How a minibinder meets the aldolase YagE

The target is the probable 2-keto-3-deoxy-galactonate aldolase YagE from Enterobacterales, shown here as a sequence that may be only one domain of the protein. Aldolases are enzymes that make or break carbon–carbon bonds.

Target sequence: MADLNKFRGVFPPVPTIFDTNGQLDTPGNGRLIDKLVDDGVDGMLILGSGGEFCHMPKEQRFEVAEFAVKHIAGRVPVLLGISSPSTQEVIEFGLHADKLGVDAVLVLNPYYALLNDDFIYHHFRTVAENICSPVILYNFPALTGQRYQR

The binder is a 72-residue minibinder. Starting design: KDLYIARVIPFKDLPDEKEAQKRAKKFLETFKNAGKYSTDPEANKKNLKQMYPSLLKPAKRGDPFYMEVEKL

In silico complex, binder last:
């Protein structure tokens, strides 16, 4: 990742709109994305809010990612959320993100903070070693005490 | 391969704090009204609120949408 400045600024977590049958509302999501671009966001976080993506079947996460990346069409940088409790599943989402050509992937800290920091670091390291896209950590709780130092 | 970490930038550290706040407020209003962009706004307004209630409650630490990435 050569230029970190492209990931600086307003990066809203974009909500996903579904129809009454639970299917992706493609025109609705397109309108929302277009509005956010017109509003002047610096980039977009797709599938990024903690817990939000865990209510989607895997195939639906693939569908949302494919639509959003295609519809944004490079107008702004895209961060794609690929979080899962399973390192192997995160890699699967990350490999899909590589095919889509996202600007980076975002991996959330597990919402249960009972995990040892070394296991959390190993999770992120393993993901980064198995995909091409840059890996960005978010809400990483006190990995080395950094929250209290910052 | 390098790892990176995202963090929120405090508004006091921005070159134009008032402009950053104005932009963030604009995006928050778009999120509050996201249902109006659905093909069936009344149906999706209810579903969006039920599925993603955390998106309707802004973070206590200021603007959750302004971030910076640094090498870990």
């Amino acid at each position: 990742m050569a230029d970190l400045n492209k990931f600086r600024g307003v990066f809203p977590p974009v909500p996903t709109i579904f129809d009454t049958n639970g299917q992706l509302d493609t025109p609705g999501n397109g309108r929302l994305i277009d509005k956010l671009v017109d509003d002047g966001v610096d980039g977009m976080l797709i599938l990024g809010s903690g817990g939000e993506f865990c209510h989607m079947p895997k195939e639906q996460r693939f569908e949302v990612a494919e639509f959003a990346v295609k519809h944004i069409a490079g107008r702004v940088p895209v961060l794609l959320g690929i979080s899962s409790p399973s390192t192997q599943e995160v890699i699967e989402f990350g490999l899909h993100a590589d095919k889509l050509g996202v600007d980076a992937v975002l991996v959330l800290n597990p919402y249960y903070a009972l995990l040892n920091d070394d296991f959390i670091y190993h999770h992120f390291r393993t993901v980064a070693e198995n995909i091409c896209s840059p890996v960005i950590l978010y809400n990483f709780p006190a990995l080395t005490g950094q929250r209290y130092q910052r | 391969k390098d790892l990176y970490i995202a963090r929120v930038i405090p508004f006091k550290d921005l070159p134009d704090e008032k402009e950053a706040q104005k932009r963030a407020k604009k995006f928050l209003e778009t999120f509050k009204n996201a249902g109006k962009y659905s093909t069936d706004p009344e149906a999706n307004k209810k579903n969006l609120k039920q599925m993603y209630p955390s998106l309707l409650k802004p973070a206590k630490r200021g603007d959750p949408f302004y971030m910076e990435v640094e090498k870990l």

Every structure and every effect on binding described here comes from computation; none has been measured.

The target's site mixes several surfaces. A loop running from Arg8 to Phe18 is rich in proline and nonpolar side chains. A strand, Val135 to Tyr138, offers a backbone edge for pairing. Helices supply Leu32 and Leu36 alongside charged Arg31, Lys35 and Asp39, and Asp25 and Asp42 lie in nearby loops. In the binder, strand 1 pairs with the target strand, helix 1 lies along the target's helices, helix 2 faces the Pro15 to Phe18 stretch, and strand 2 runs beside Phe7 to Phe11.

The starting design is the first parent. A variant becomes the new parent only if its predicted affinity increases.

Take Lys26 to Leu, Thr39 to Asp and Leu48 to Gln together. In the parent, helix 1's Lys26 touches the target's Asp39, loop residue Thr39 hydrogen-bonds to Asp25, and helix 2's Leu48 lies near Pro15. What does this variant do? Predicted affinity is essentially unchanged, so the parent stays. Leu26 still touches Asp39, Asp39 of the binder forms a salt bridge with the target's Arg31, and Gln48 has no lasting contact. The new salt bridge may offset the lost Asp25 hydrogen bonds.

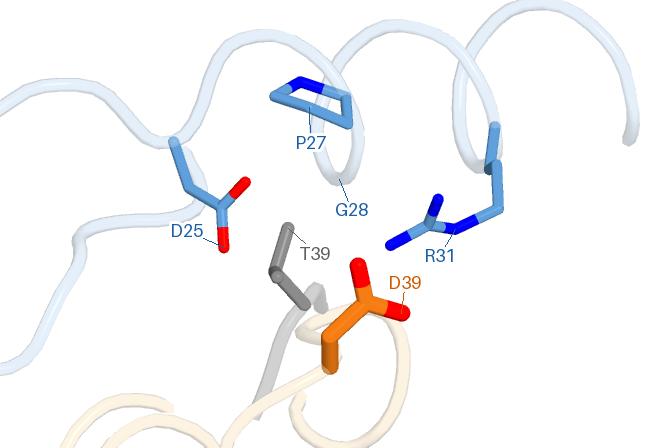
Close-up of Thr39 to Asp in orange over the old side chain in gray, with the target's Asp25, Pro27, Gly28 and Arg31 in blue. Dashes in these pictures mark polar contacts in a single prediction; the text follows the consensus of the predictions, so the two can differ.

Now the same parent receives Thr39 to Lys, Leu48 to Ser and, in strand 2, Met67 to Tyr. Met67 touches the target's Phe7, Phe11 and Leu79. Does a larger, polar aromatic serve there, with a lysine at 39? Predicted binding is weaker. Tyr67 reaches Tyr138 but loses Phe7 and Leu79, while Lys39 only grazes Asp25 and Arg31. Placing a positive charge near Arg31 may contribute, though the three mutations are not separated.

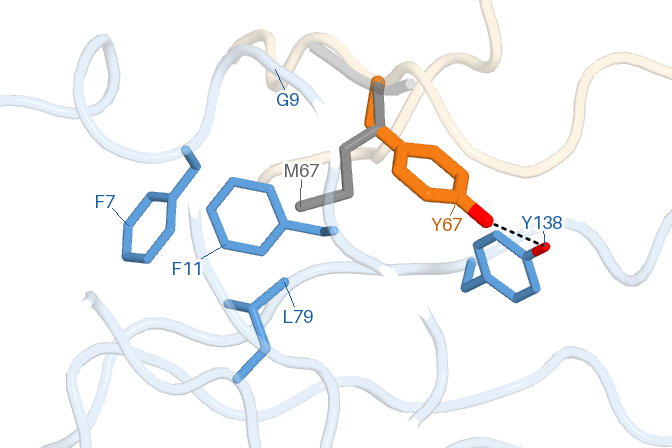
Close-up of Met67 to Tyr, with the target's Phe7, Gly9, Phe11, Leu79 and Tyr138.

Phe31, on helix 1, lies against the target's Pro12, Pro13, Pro15 and Leu36. How does the parent respond to a single mutation, Phe31 to Glu? It is predicted to be damaging. Glu31 keeps no lasting contact with the target, probably because a charged side chain is a poor match for this nonpolar patch.

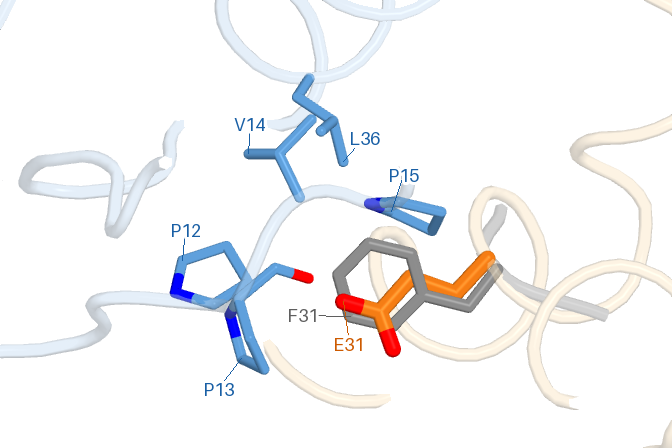
Close-up of Phe31 to Glu, with the target's Pro12, Pro13, Val14, Pro15 and Leu36.

Arg23, also on helix 1, makes a salt bridge with the target's Asp42 and a hydrogen bond to the backbone of Gly40. Would the shorter Lys do, as Arg23 to Lys? The mutation is predicted to be tolerated, with no real change in affinity, and the parent is kept. Lys23 holds the salt bridge and touches Val10, so the retained positive charge is the likely reason.

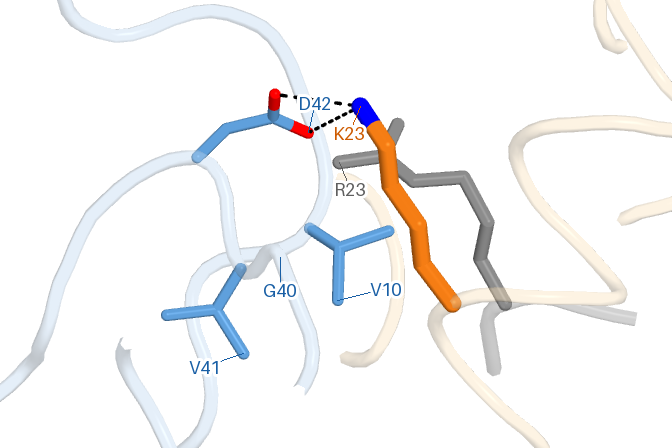
Close-up of Arg23 to Lys, with the target's Val10, Gly40, Val41 and Asp42.

Next come three mutations in strand 1: Ile5 to Leu, Arg7 to Tyr and Ile9 to Met. In the parent, Ile5 touches the target's Leu137, Ile9 touches Arg8, and Arg7 has no lasting contact. Can the strand absorb all three? Predicted affinity decreases sharply. The model gives no trustworthy placement for this variant, so its contacts cannot be read, and no single mutation can be blamed.

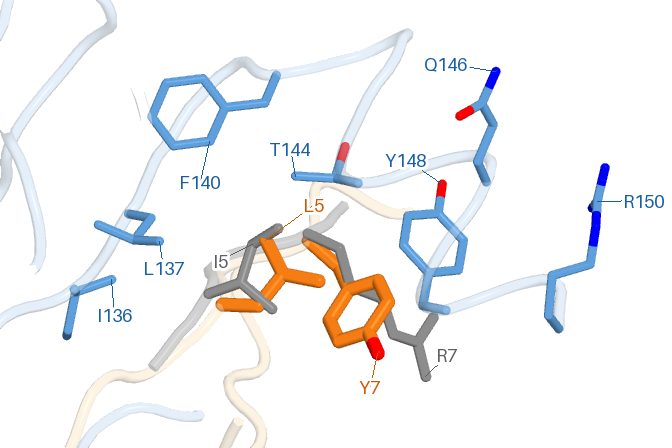
Close-up of Ile5 to Leu and Arg7 to Tyr, with the target's Ile136, Leu137, Phe140, Thr144, Gln146, Tyr148 and Arg150.

Leu3 sits in the loop before strand 1, against the target's Tyr121, Phe124, Arg125, Val135 and Leu137. What if it is trimmed, Leu3 to Ala? The variant is predicted to bind far more weakly than the parent. Again the model commits to no reliable pose, but alanine is probably too small to replace leucine's broad nonpolar contact.

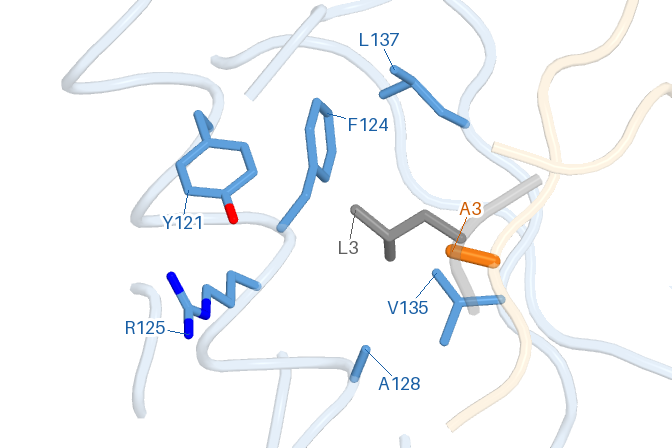
Close-up of Leu3 to Ala, with the target's Tyr121, Phe124, Arg125, Ala128, Val135 and Leu137.

On helix 2, Asn47 has no lasting contact with the target. Is there something for a longer, charged side chain to reach, as in Asn47 to Arg? Predicted affinity increases, and this variant becomes the parent. Arg47 hydrogen-bonds to the backbone of the target's Thr16 and touches Phe18. Its greater length and polar end plausibly account for the gain, even though Met51 loses its own contact with Phe18.

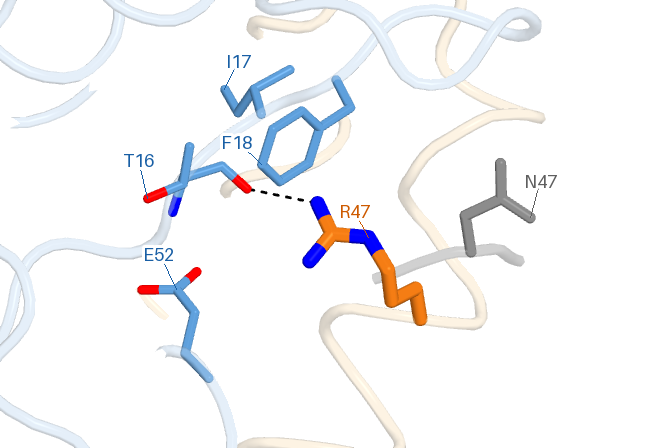
Close-up of Asn47 to Arg, with the target's Thr16, Ile17, Phe18 and Glu52.

The parent now carries Arg47. Consider Ile9 to Glu in strand 1, Asp40 to Gln in the loop before helix 2, and Leu72 to Tyr at the chain's end. Ile9 only brushes the target's Arg8, Asp40 touches Thr20, and Leu72 touches Tyr148. Do more polar choices help? Predicted binding is much weaker. Yet Gln40 hydrogen-bonds to Thr20, and Tyr72 gains Tyr121, Arg150 and a hydrogen bond to Tyr148. Only Glu9 ends without a lasting contact; the contacts do not explain the size of the loss.

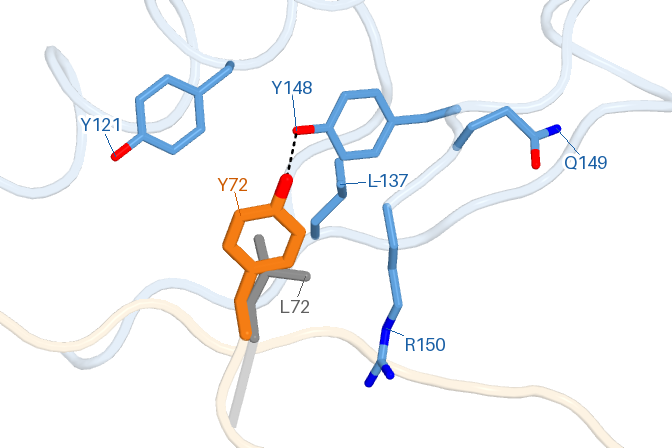
Close-up of Leu72 to Tyr, with the target's Tyr121, Leu137, Tyr148, Gln149 and Arg150.

What of Arg23 to His, Arg47 to Leu and Met67 to Phe, made together? The parent uses Arg23 for its salt bridge with the target's Asp42, Arg47 for Thr16 and Phe18, and Met67 for Phe11 and Leu79. The combination is predicted to be severely damaging. No dependable pose emerges, so the contacts are unknown; weakening two positively charged positions may matter, but the trio cannot be untangled.

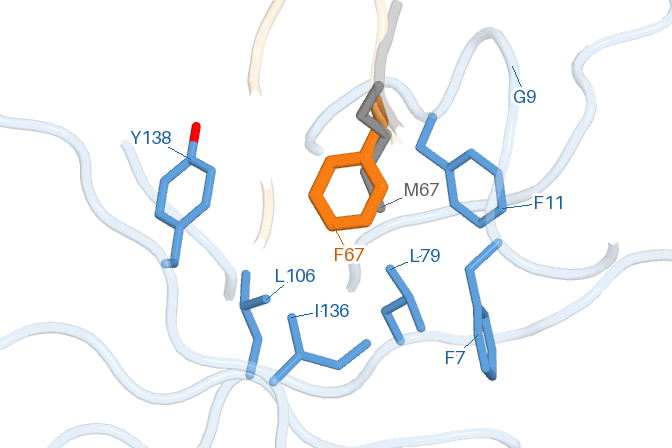
Close-up of Met67 to Phe, with the target's Phe7, Gly9, Phe11, Leu79, Leu106, Ile136 and Tyr138.

Asp40 is next tested alone in the same parent, as Asp40 to Val. It touches the target's Thr20; can a nonpolar side chain take over? The variant is predicted to bind less well. Val40 keeps Thr20 and adds Asp19, while Asn44 loses its contact with Ile17. Nothing here clearly explains the drop, although an uncharged, nonpolar side chain may suit this polar loop poorly.

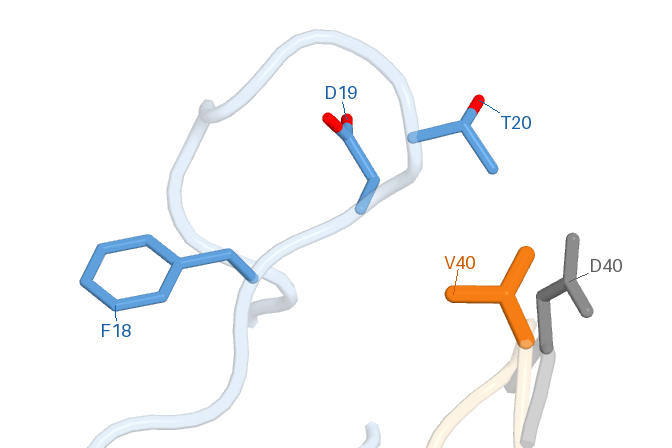
Close-up of Asp40 to Val, with the target's Phe18, Asp19 and Thr20.

Does Asp40 to Val fare differently when joined by Ala43 to Arg and Met51 to Ser, both on helix 2? Ala43 touches the target's Asp19 and Thr20, and Met51 touches Glu52. Predicted affinity decreases here too. Arg43 only skims Thr20, whereas Ser51 hydrogen-bonds to the backbone of Gly51 and still meets Glu52. Since Asp40 to Val is unfavorable alone, the other two at least do not rescue it.

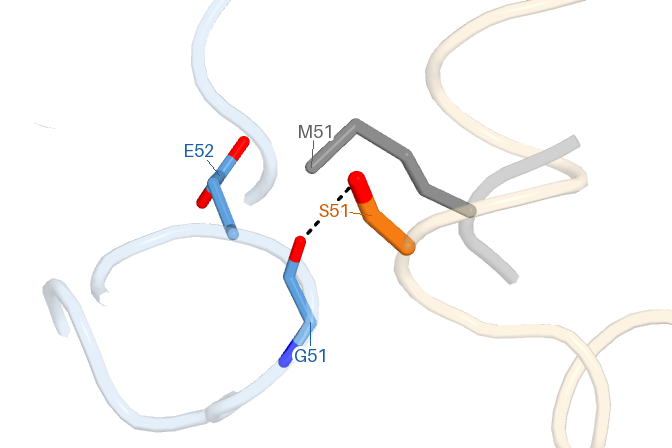
Close-up of Met51 to Ser, with the target's Gly51 and Glu52.

Three mutations now meet the parent: Arg23 to Lys, Tyr37 to Leu and Phe65 to Leu. Tyr37, ending helix 1, touches the target's Arg31, Leu32 and Lys35; Phe65, in a loop, touches Pro12 and Pro13 and pairs through its backbone with Phe11. Can leucine replace both aromatics? Predicted binding is stronger, and the variant becomes the parent. Lys23 keeps its salt bridge with Asp42, Leu37 keeps Arg31 and Leu32, and Leu65 keeps Pro12 and the backbone pairing. The swaps preserve charge or nonpolar character, but the contacts do not show which one helps.

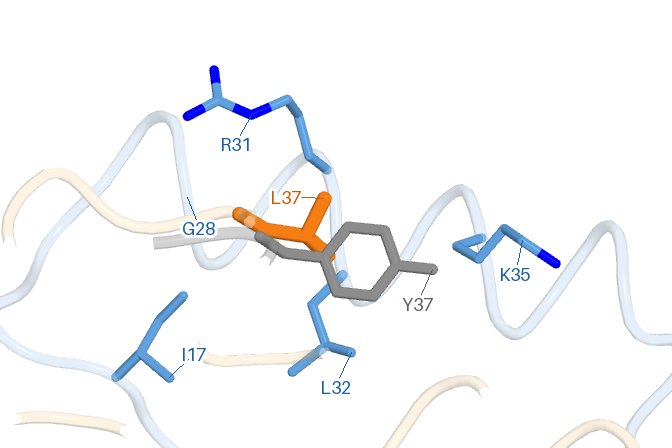
Close-up of Tyr37 to Leu, with the target's Ile17, Gly28, Arg31, Leu32 and Lys35.

Ala6 in strand 1 pairs through its backbone with the target's Leu137 and touches Tyr138. Is there room for Ala6 to Leu? The mutation is predicted to be damaging. Leu6 keeps the pairing and adds Ile136, but contacts disappear elsewhere, including Met51 with His55. The extra bulk may disturb the fit.

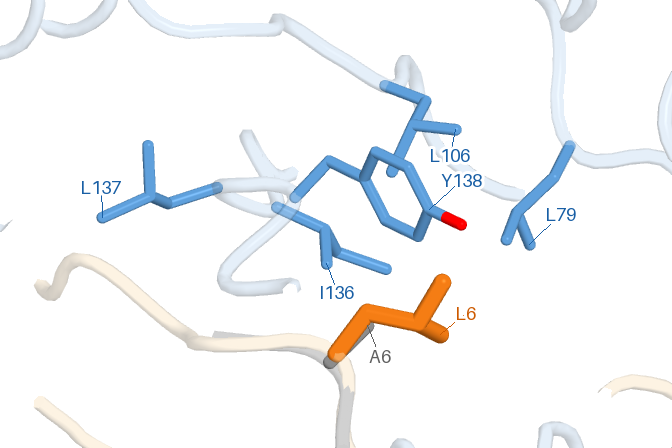
Close-up of Ala6 to Leu, with the target's Leu79, Leu106, Ile136, Leu137 and Tyr138.

Suppose Ala6 to Leu is accompanied by Met51 to His and Ser54 to Arg. Met51 touches the target's Gly51, Glu52 and His55; Ser54, in a loop, has no lasting contact. What follows? Predicted affinity falls a long way below the parent's. Leu6 behaves as it does alone, and neither His51 nor Arg54 makes a lasting contact. Losing methionine's contacts may add to the harm, but position 54 is not isolated.

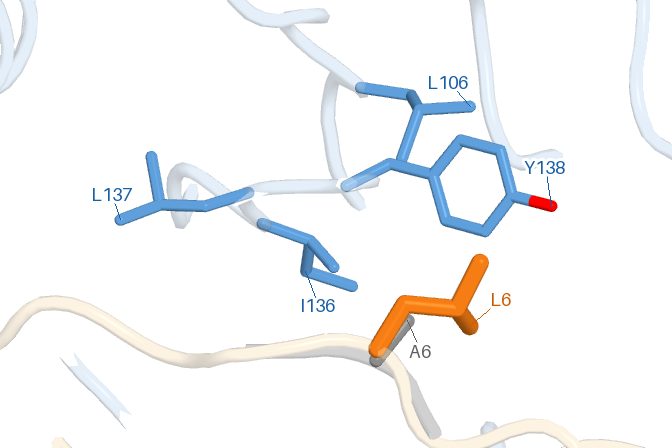
Close-up of Ala6 to Leu in the variant that also changes Met51 and Ser54, with the target's Leu106, Ile136, Leu137 and Tyr138.

Lys26 touches the target's Asp39. Is Lys26 to Arg, which preserves the charge, a quiet change? No: predicted binding is much weaker. Arg26 still touches Asp39, while Ala34 loses Leu32 and Ser38 loses Ile17. The local contact does not explain so large a fall.

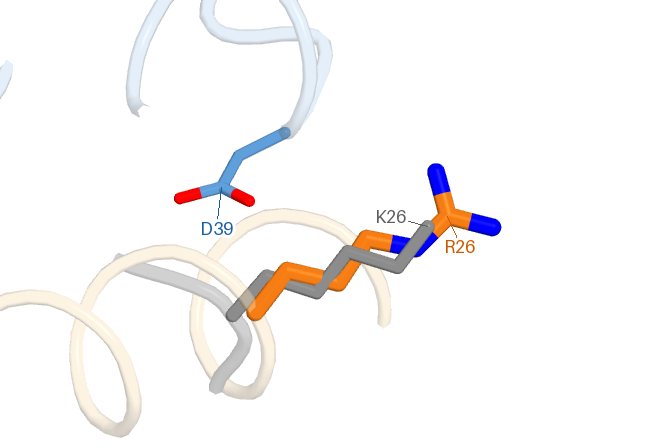
Close-up of Lys26 to Arg, with the target's Asp39.

Thr39 to Asp returns, this time alone and in the current parent, where Thr39 hydrogen-bonds to the target's Asp25. Does it behave as it did in company? Here it is predicted to be highly damaging. The binder's Asp39 still forms a salt bridge with Arg31, but it also sits close to Asp25, and repulsion between like charges is a likely cost. The different setting may explain the milder earlier result.

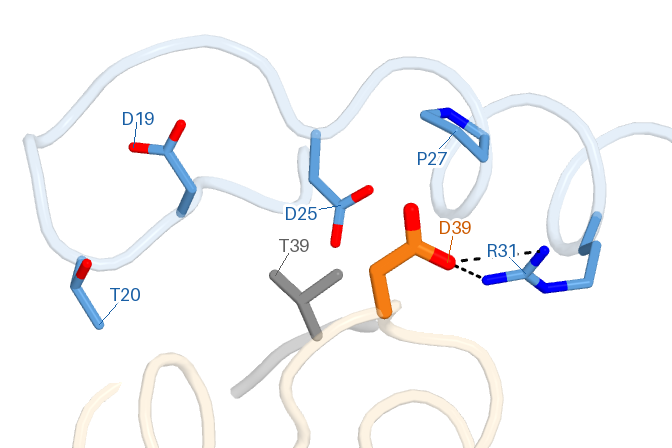
Close-up of Thr39 to Asp in the later parent, with the target's Asp19, Thr20, Asp25, Pro27 and Arg31.

Ala24, on helix 1, makes only slight contact with the target's Val10. Would a large aromatic gain more, as Ala24 to Phe? Predicted affinity decreases. Phe24 still meets Val10 only slightly, and Phe27 and Ala34 lose contacts with Leu36 and Leu32. Added bulk without added contact is a plausible drawback.

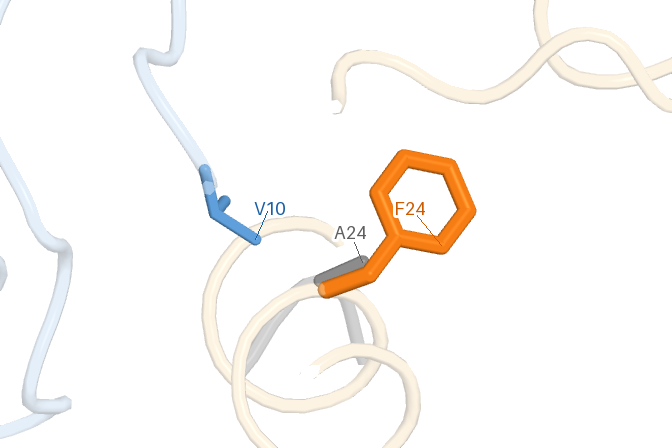
Close-up of Ala24 to Phe, with the target's Val10.

Met51 is now changed alone, Met51 to Gln. Can a polar side chain of similar length stand in? The variant is predicted to bind more weakly. Gln51 hydrogen-bonds to the backbone of the target's Thr16 and touches Pro15 and Glu52, but gives up Gly51 and His55. Those polar gains apparently do not repay the loss of methionine's nonpolar contact.

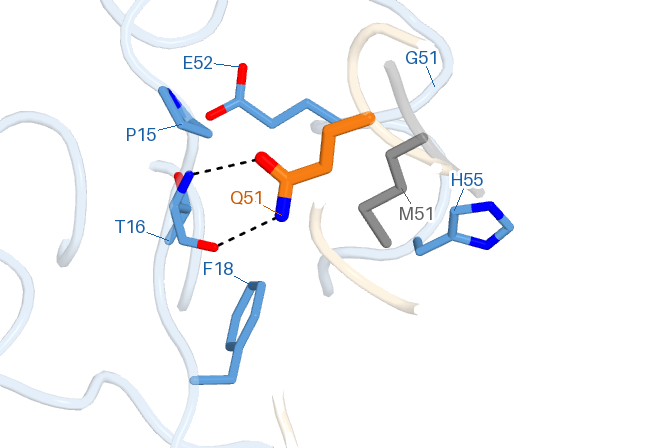
Close-up of Met51 to Gln, with the target's Pro15, Thr16, Phe18, Gly51, Glu52 and His55.

Finally, combine Ile5 to Glu, Met51 to His and Met67 to Ile. Ile5 touches the target's Leu137 and Tyr148, and Met67 touches Phe7, Phe11 and Leu79. Does the parent withstand this? Predicted affinity drops heavily. Glu5 gains a salt bridge with Arg150 but loses both nonpolar neighbors, His51 has only faint contacts, and Ile67 keeps Phe7 and Phe11 but not Leu79. Putting a charge in a nonpolar spot may be part of the cause, though the effects are not separated.

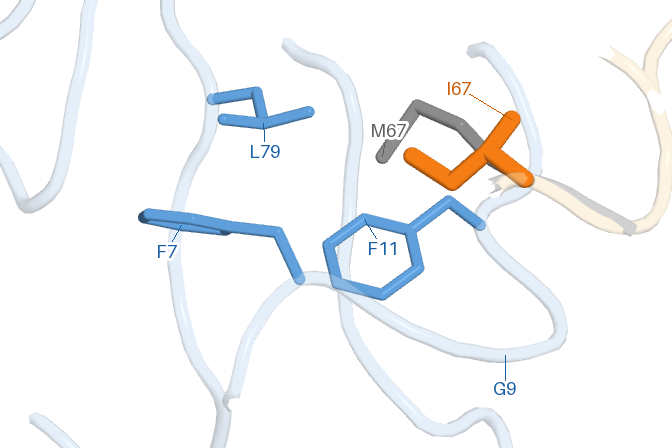
Close-up of Met67 to Ile, with the target's Phe7, Gly9, Phe11 and Leu79.

The overall best is therefore the parent with Lys23, Leu37, Arg47 and Leu65, predicted to bind far more strongly than the starting design.

Final design: KDLYIARVIPFKDLPDEKEAQKKAKKFLETFKNAGKLSTDPEANKKRLKQMYPSLLKPAKRGDPLYMEVEKL

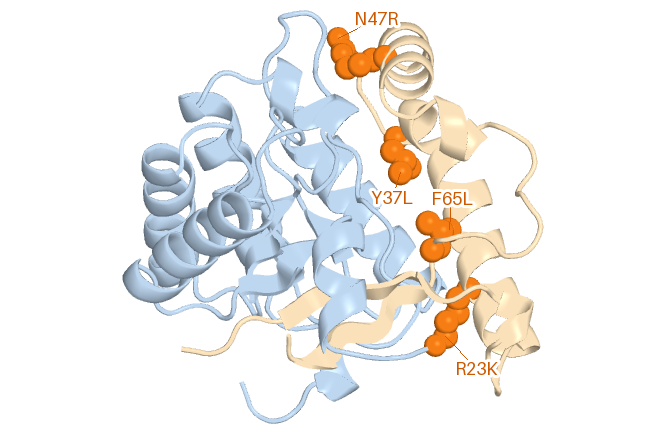
The whole final complex, target in pale blue and binder in pale orange, with the side chains that differ from the start as orange spheres.

What does this target want from a binder? Near its Tyr121, Phe124 and Val135, the predictions favor a full-sized nonpolar side chain, leucine at binder position 3, and disfavor trimming it to alanine. Along the Val135 to Leu137 strand, they favor backbone pairing with a small alanine at 6. Ile5 is best left nonpolar, a more tentative lesson because it changes only in company.

Against the proline-rich loop and Leu36, they favor a nonpolar residue at 31 and not glutamate. Facing Asp42, a positive charge at 23 is favored, and lysine serves as well as arginine. Arginine at 47 is favored beside Phe18; its hydrogen bond to Thr16 is absent from the final model, so that contact is less certain. Leucines at 37 and 65 belong to a favorable combination, with their separate shares unknown.

Methionine at 51 is favored over glutamine, and the combinations with serine or histidine there also lose. Methionine at 67 looks sensible, but its replacements are never tested alone. Near Asp25, threonine at 39 is the safer choice, since aspartate's effect depends on its setting. Aspartate at 40 is favored over valine, and lysine at 26 over arginine, for reasons the contacts leave unclear. Above all, the predictions advise against adding bulk at 6 or 24, and against assuming that a new hydrogen bond or salt bridge will repay a lost nonpolar fit.